The binder covered a patch of strands and loops on a retropepsin domain-containing protein from Bacteroidetes bacterium RIFCSPLOWO2_12_FULL_37_12. Exposed leucine and isoleucine side chains lay there among polar and charged groups, and the 89-residue minibinder met them mainly with its first and fourth helices.

Target sequence: MKPVIPVKIISLNNTTSEVNAVFDTGSYYTIIRTDKLPPDTQIIKNHKTFRTANKQGGLTIFGETILIIQIGKKRVDDKVLVSAELGSEMLIGAKTMQSWDISIINTNGKTKINVAHDMRDPEITEVD

Starting binder: SSSSYSEEVEFLLLAIRVFGGLSEEEARRELIRRYRRLKEAREEGPAAVRALRREAKRAGAFARWLYRRLEYGMNNDPEFARDMDELAQ

Predicted structure:
Amino acid sequence: MKPVIPVKIISLNNTTSEVNAVFDTGSYYTIIRTDKLPPDTQIIKNHKTFRTANKQGGLTIFGETILIIQIGKKRVDDKVLVSAELGSEMLIGAKTMQSWDISIINTNGKTKINVAHDMRDPEITEVD
Amino acid sequence: SSSSYSEEVEFLLLAIRVFGGLSEEEARRELIRRYRRLKEAREEGPAAVRALRREAKRAGAFARWLYRRLEYGMNNDPEFARDMDELAQ
Repeated sequence: MKPVIPVKIISLNNTTSEVNAVFDTGSYYTIIRTDKLPPDTQIIKNHKTFRTANKQGGLTIFGETILIIQIGKKRVDDKVLVSAELGSEMLIGAKTMQSWDISIINTNGKTKINVAHDMRDPEITEVD
Repeated sequence: SSSSYSEEVEFLLLAIRVFGGLSEEEARRELIRRYRRLKEAREEGPAAVRALRREAKRAGAFARWLYRRLEYGMNNDPEFARDMDELAQ
């Protein structure tokens, strides 16, 4: 089961959008659909990454960017691949979840996302 | 050189070029500088690393992201760490 929850997407230019994100441990990278990018988001169109991703059974990767992802009250960030062909609005991948200790918790048929860390919180930097 | 760096290191170099507005050579020097800075802070101890994180947050979202990616790679990806050491030679 793959949880779907609304998240706010914030670009490095502080533009925003809101998307329904699927948390998918079967996808290594986080991917956003092109039409769901915040306005004026800078995108890296380097063809090396495009060629590698294009071998993945027809999912064309337009480019890469860096996005802040607000999940409830927590903010995380990562590299995000951009594709016009994504079936959902956004996939949150295993790399992002591992980077921020994001867990999918199943209890009594209910699924919840736990985000252990916040990019703004000094406590993440002081837990050594 | 026949060596190629991991996809993550290559992305960092490209991200510095694009988001930092730097040439390829400038981006390489910048990545090396930040990597060495982080290594030194880690050798000094947790307080030095926290200070570097605070400095990065004041510098902006890209700098913060870059140091976080470096920390993550050093902690969790031996191939990444090896590639960074090679790059920084």

All structures and binding outcomes here were computed, and none was measured. Each variant was compared with the template, the best design up to that point. Substitutions always refer to the binder.

## Phenylalanine at 7

Phenylalanine in place of Glu7 was predicted to bind far more weakly. The glutamate had formed a hydrogen bond with the target's Tyr29 and a salt bridge with its Lys79, neither of which a phenyl ring can make. No reliable pose emerged, so the structural cause remained uncertain.

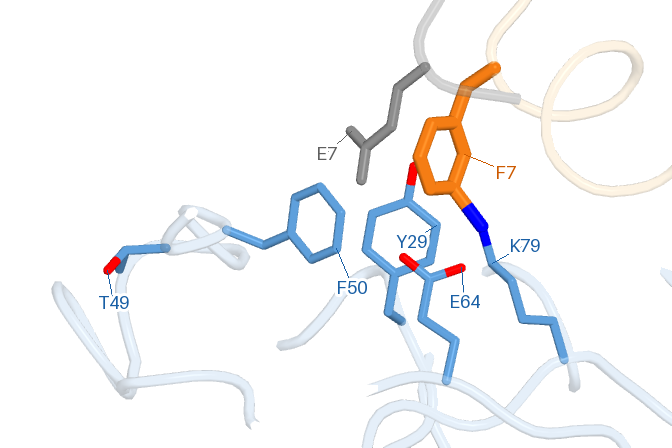
Phenylalanine in place of Glu7 near target Tyr29 and Lys79, with the old side chain gray, the new one orange and target residues blue. Only one of the repeated predictions is pictured each time, with dashes for its possible hydrogen bonds; the discussion ignores those that don't recur across predictions.

## Lysine at 64

Lysine in place of Arg64 was predicted to strengthen binding, and this variant became the template. In helix 4, the arginine had paired with the target's Asp77 and rested against Met119; the lysine instead donated a hydrogen bond to the Met119 backbone. Its compact charged tip may have suited that carbonyl, although the binder's Glu7 also lost both its polar contacts.

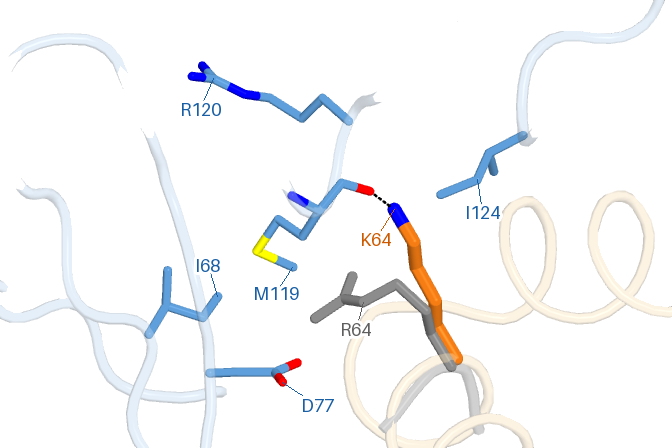
Lysine in place of Arg64, with target Asp77 and Met119.

## Phenylalanine at 6

With phenylalanine in place of Ser6, predicted binding was essentially unchanged, and the template stayed. Neither residue in this loop held a lasting contact with the target. New contacts elsewhere, from the binder's Glu8 and Tyr72, brought no net benefit.

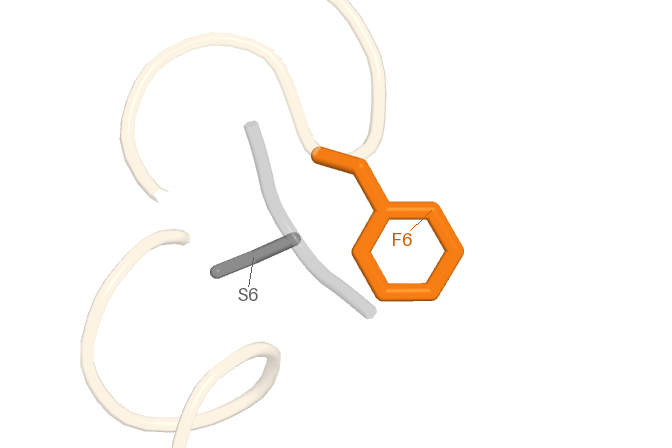
Phenylalanine in place of Ser6, with no target residue close enough to draw.

## Glutamate at 5

A variant with glutamate in place of Tyr5 was predicted to bind worse. The pose shifted, but neither side chain touched the target consistently, so the contacts did not explain the loss.

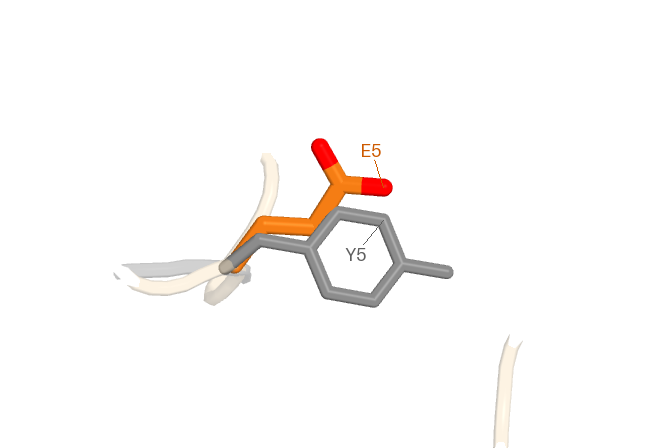
Glutamate in place of Tyr5, with the old binder overlaid on the new pose and no target residue nearby.

## Phenylalanine at 68

Phenylalanine in place of Arg68 was predicted to weaken binding. Both residues lay against the target's Trp100, though the pose moved. An arginine can offer an aromatic ring a positive charge as well as a flat surface, and losing that charge may have mattered.

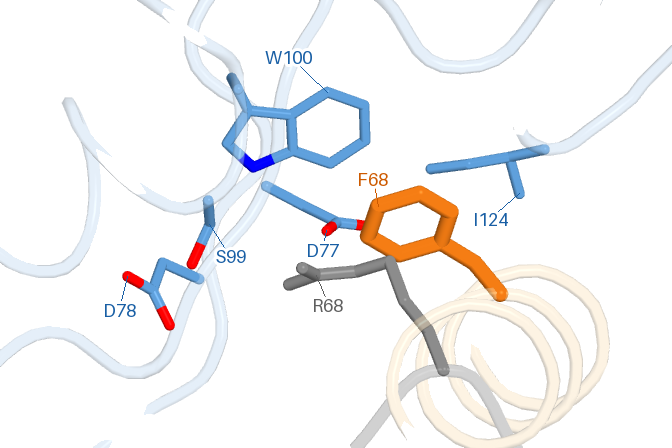
Phenylalanine in place of Arg68, with target Trp100 and Asp77.

## Isoleucine at 14

With isoleucine in place of Leu14, the binder was predicted to bind much worse. Contact with the target's Ile44 survived, but the binder shifted and its Arg68 reached the target's Ile124. Isoleucine branches closer to the backbone than leucine does, which perhaps made it awkward where helix 1 approached the target.

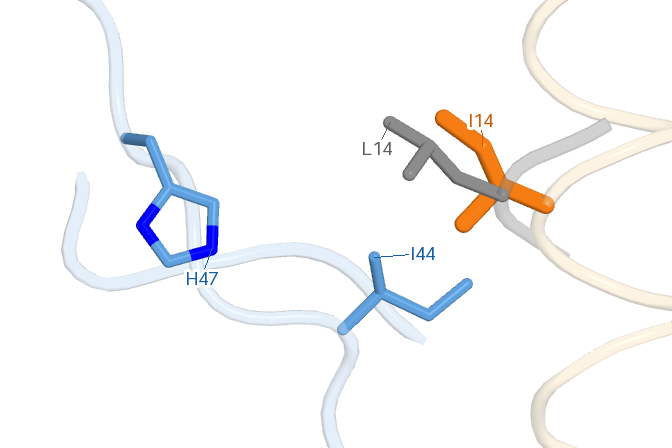
Isoleucine in place of Leu14, with target Ile44 and His47.

## Histidine at 62

Histidine in place of Phe62 gave a variant predicted to bind more weakly. The phenyl ring had covered the target's Leu12 and Ile66, whereas histidine only grazed Leu12, in a different pose. A smaller, polar ring was probably a poor partner for these aliphatic side chains.

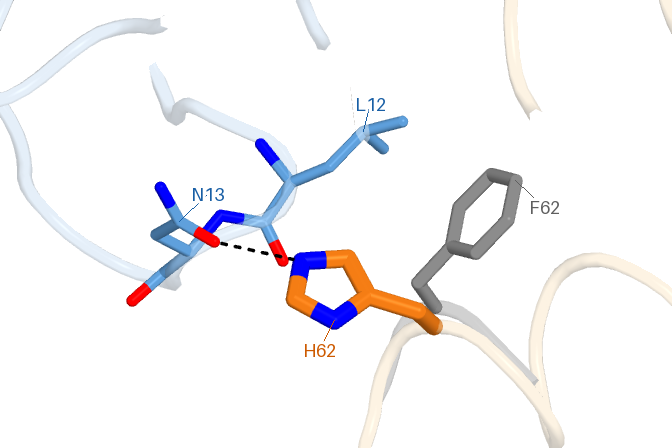
Histidine in place of Phe62 near target Leu12 and Asn13, with the old binder overlaid on the new pose.

## Glycine at 14 and tyrosine at 19

Glycine in place of Leu14, together with tyrosine in place of Phe19, was predicted to bind more tightly, and both were carried forward. Glycine gave up most of the contact with the target's Ile44. Tyrosine no longer packed on Ile44 but kept the ring's contacts with Leu12, Gln42 and Ile66 and added a hydrogen bond to Thr65. The pose shifted, and the binder's Glu7 regained the target's Tyr29 and Lys79. Extra room and a new hydroxyl could both have helped; their contributions could not be separated.

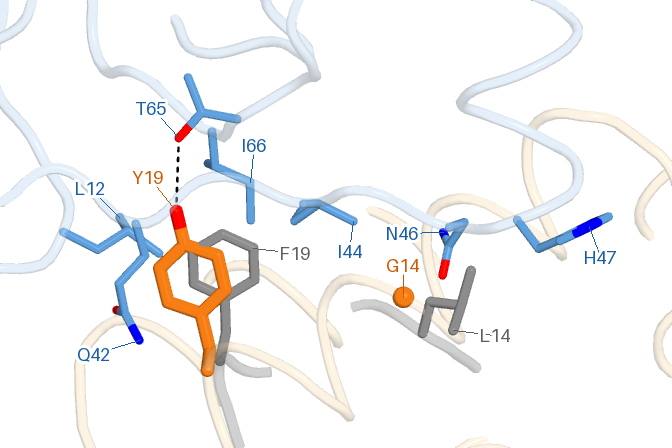
Glycine in place of Leu14 and tyrosine in place of Phe19, with target Leu12, Gln42, Ile44, Thr65 and Ile66.

## Methionine at 19

Methionine in place of Tyr19 was predicted to weaken binding greatly. Of the tyrosine's partners on the target, only Gln42 remained; Leu12, Ile66 and the hydrogen bond to Thr65 were lost. A flexible hydrophobic chain evidently could not replace a broad ring with a polar tip.

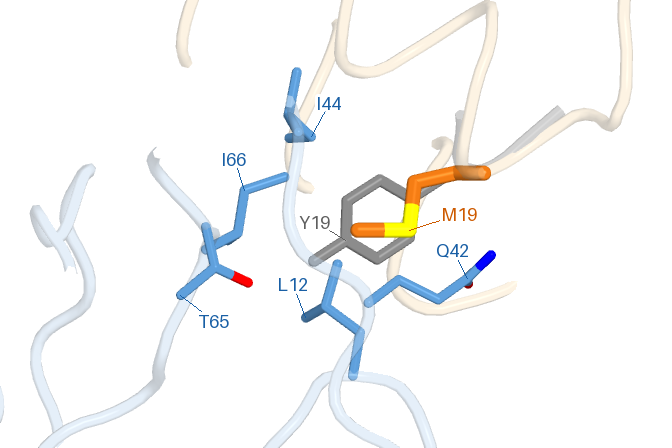
Methionine in place of Tyr19, with target Leu12, Gln42, Thr65 and Ile66.

## Histidine at 11 and tyrosine at 53

A variant with histidine in place of Phe11 and tyrosine in place of Arg53 was predicted to bind far worse. Histidine hydrogen-bonded to the target's Glu64 and still touched Lys79, but left Ile44 and Ile66. In helix 3, tyrosine gave up the arginine's salt bridge with the target's Glu126, while the binder's Glu7 lost its bridge to Lys79. Either substitution could have been responsible.

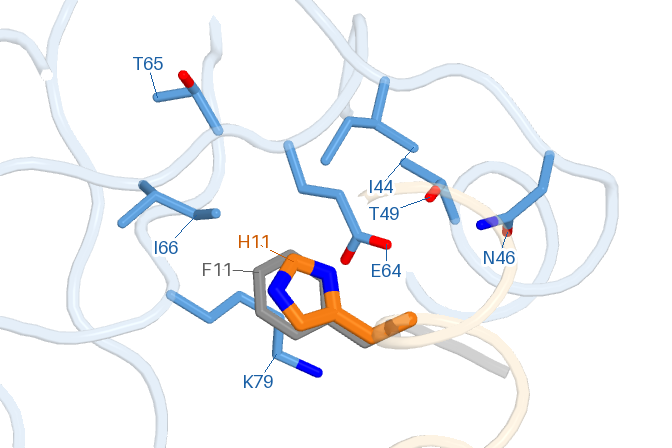
Histidine in place of Phe11, with target Ile44, Glu64, Ile66 and Lys79.

## Methionine at 11

Methionine in place of Phe11 was predicted to bind much more weakly. The ring had spanned the target's Ile44, Glu64, Ile66 and Lys79, and methionine reached only the last two. The binder's Val18 and Tyr19 also lost hydrogen bonds, suggesting that the ring helped seat the rest of helix 1.

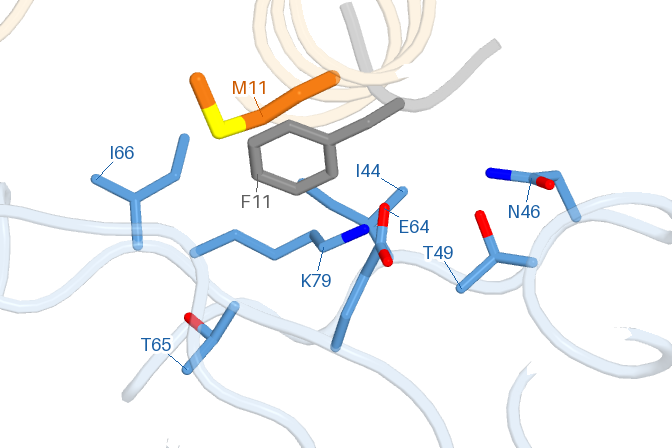
Methionine in place of Phe11, with target Ile44, Glu64, Ile66 and Lys79.

## Lysine at 50

Lysine in place of Arg50 left predicted binding about the same and was not adopted. The charge was conserved, and in this template neither side chain engaged the target steadily from helix 3.

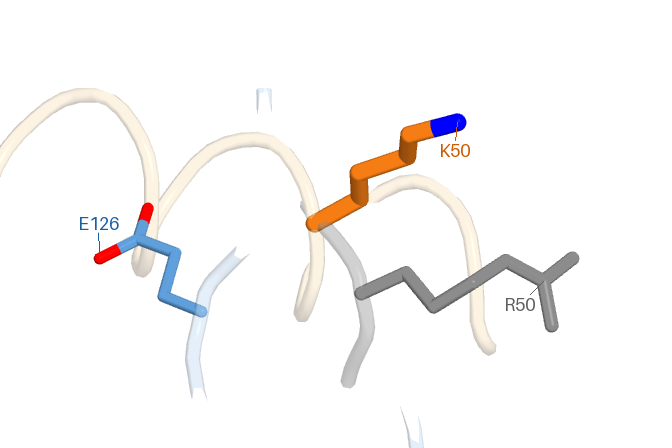
Lysine in place of Arg50, with target Glu126.

## Arginine at 7

With arginine in place of Glu7, the binder was predicted to bind worse. Arginine abandoned the target's Tyr29 and Lys79 and lay against its Phe50. The binder's Glu8 took over the salt bridge, but this apparently did not offset a charge reversal near a lysine.

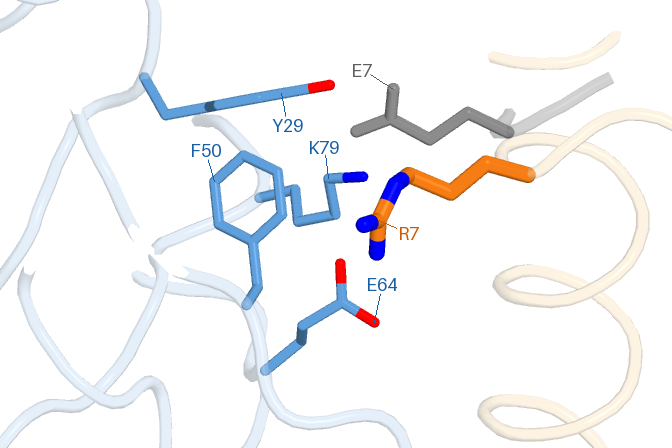
Arginine in place of Glu7, with target Tyr29, Phe50 and Lys79.

## Aspartate at 19

Aspartate in place of Tyr19 was predicted to bind far more weakly. The short side chain merely brushed the target's Gln42, and the binder's Val18 and Phe62 lost contacts with Gln42 and Ile66, respectively. Like methionine, it probably could not fill the ring's space, and it also brought a charge to a largely nonpolar site.

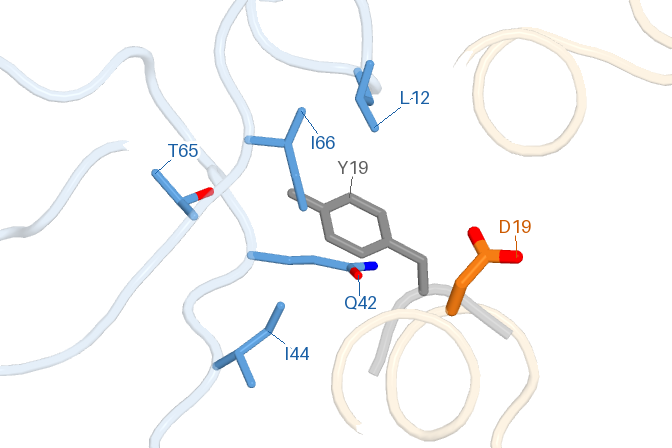
Aspartate in place of Tyr19, with target Leu12, Gln42 and Ile66.

## Valine at 7

Valine in place of Glu7 was predicted to weaken binding. In a shifted pose it touched the target's Lys48 and made a backbone hydrogen bond to Asn46, while the binder's Glu8 again paired with Lys79. Like the other replacements here, valine lacked a carboxylate to accept a hydrogen bond from the target's Tyr29, a plausible shared cause.

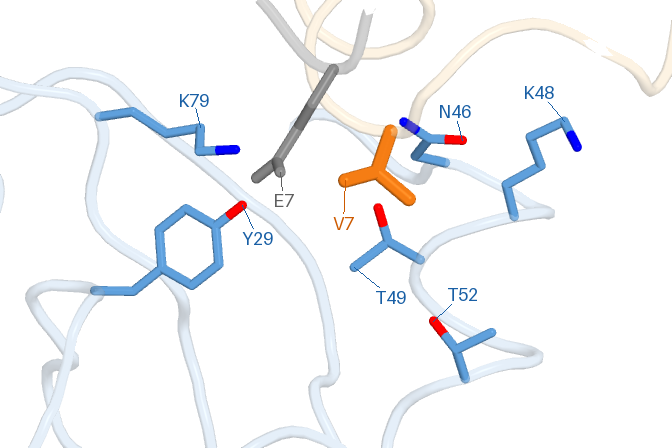
Valine in place of Glu7, with target Tyr29, Asn46, Lys48 and Lys79.

## Phenylalanine at 65

Phenylalanine in place of Trp65 was predicted to bind much more tightly, and the variant became the template. Tryptophan had been resting on the target's Ile66 alone, while the smaller ring also reached Asp77 and Asp78. The binder's Tyr19 and Lys64 gained hydrogen bonds to the backbones of Ile66 and Met119, respectively. Less bulk may have let both helices settle against the target.

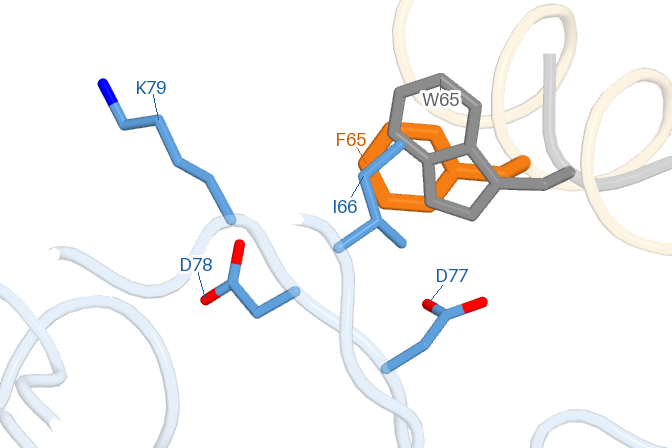
Phenylalanine in place of Trp65, with target Ile66, Asp77 and Asp78.

## Tryptophan at 14

A variant with tryptophan in place of Gly14 was predicted to bind much worse. Glycine had only skimmed the target's Ile44 and Asn46; the indole pressed against Ile43 and Ile44. The pose moved, breaking hydrogen bonds from the binder's Val18 to Gln42 and from Tyr19 to the Ile66 backbone. The ring seemed to act as a wedge.

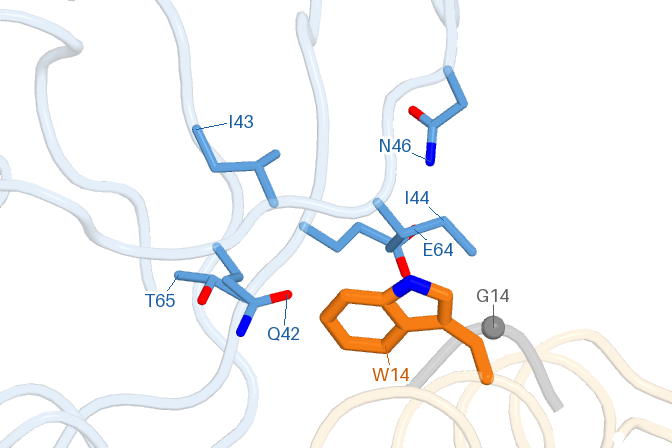
Tryptophan in place of Gly14, with target Gln42, Ile43 and Ile44.

## Phenylalanine at 14

Phenylalanine in place of Gly14 was predicted to weaken binding severely. As the binder shifted, the new ring lay across the target's Ile44, Glu64, Thr65, Ile66 and Lys79, largely the site used by the binder's Phe11. Phe11 lost Ile44 and Glu64, and Glu7 lost its hydrogen bond to the target's Tyr29. The added packing apparently displaced more useful interactions.

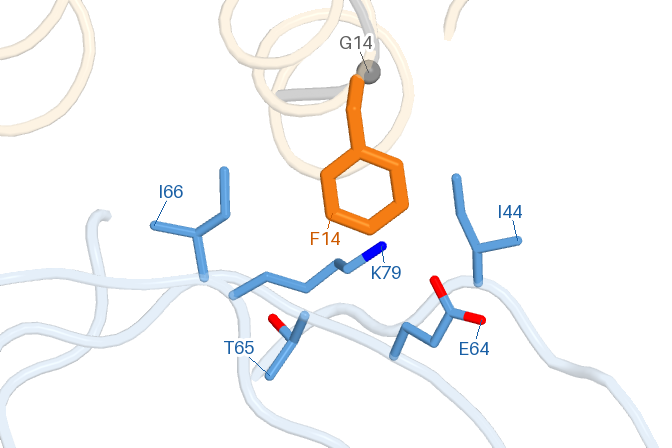
Phenylalanine in place of Gly14 near target Ile44, Glu64, Ile66 and Lys79, with the old binder overlaid on the new pose.

## The final design

The best design carried glycine in place of Leu14, tyrosine in place of Phe19, lysine in place of Arg64 and phenylalanine in place of Trp65. It was predicted to bind far better than the starting binder, with a confidently modelled interface.

Final binder: SSSSYSEEVEFLLGAIRVYGGLSEEEARRELIRRYRRLKEAREEGPAAVRALRREAKRAGAFAKFLYRRLEYGMNNDPEFARDMDELAQ

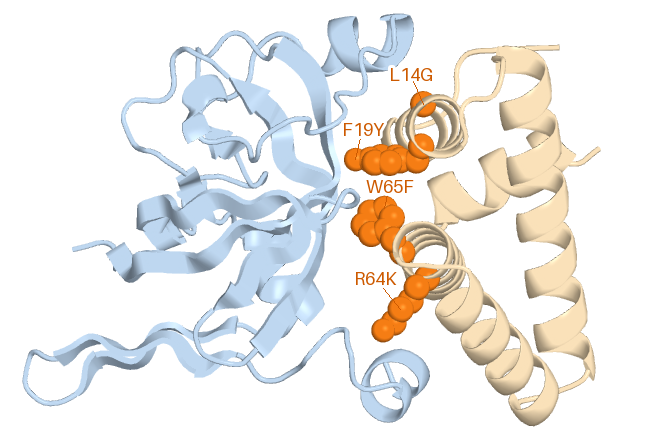
The final complex, with the target pale blue, the binder pale orange and the substituted side chains as orange spheres.

The predictions favored aromatic rings gathered around the target's Ile66 and its hydrophobic neighbors Leu12 and Ile44. These were phenylalanine at binder positions 11, 62 and 65, and tyrosine at 19, where it could also hydrogen-bond. Around this core they favored glutamate at 7 facing the target's Tyr29, lysine at 64 reaching the Met119 backbone, and arginine at 68 beside Trp100 and Asp77. Position 14 appeared to need little bulk, although glycine was introduced only alongside Tyr19.

The predictions disfavored large or β-branched residues at 14, tryptophan at 65, flexible or small polar replacements for the core rings, and removal of the acid at 7. Changes away from the interface offered no predicted gain, and added contacts were a poor bargain when they unseated helix 1.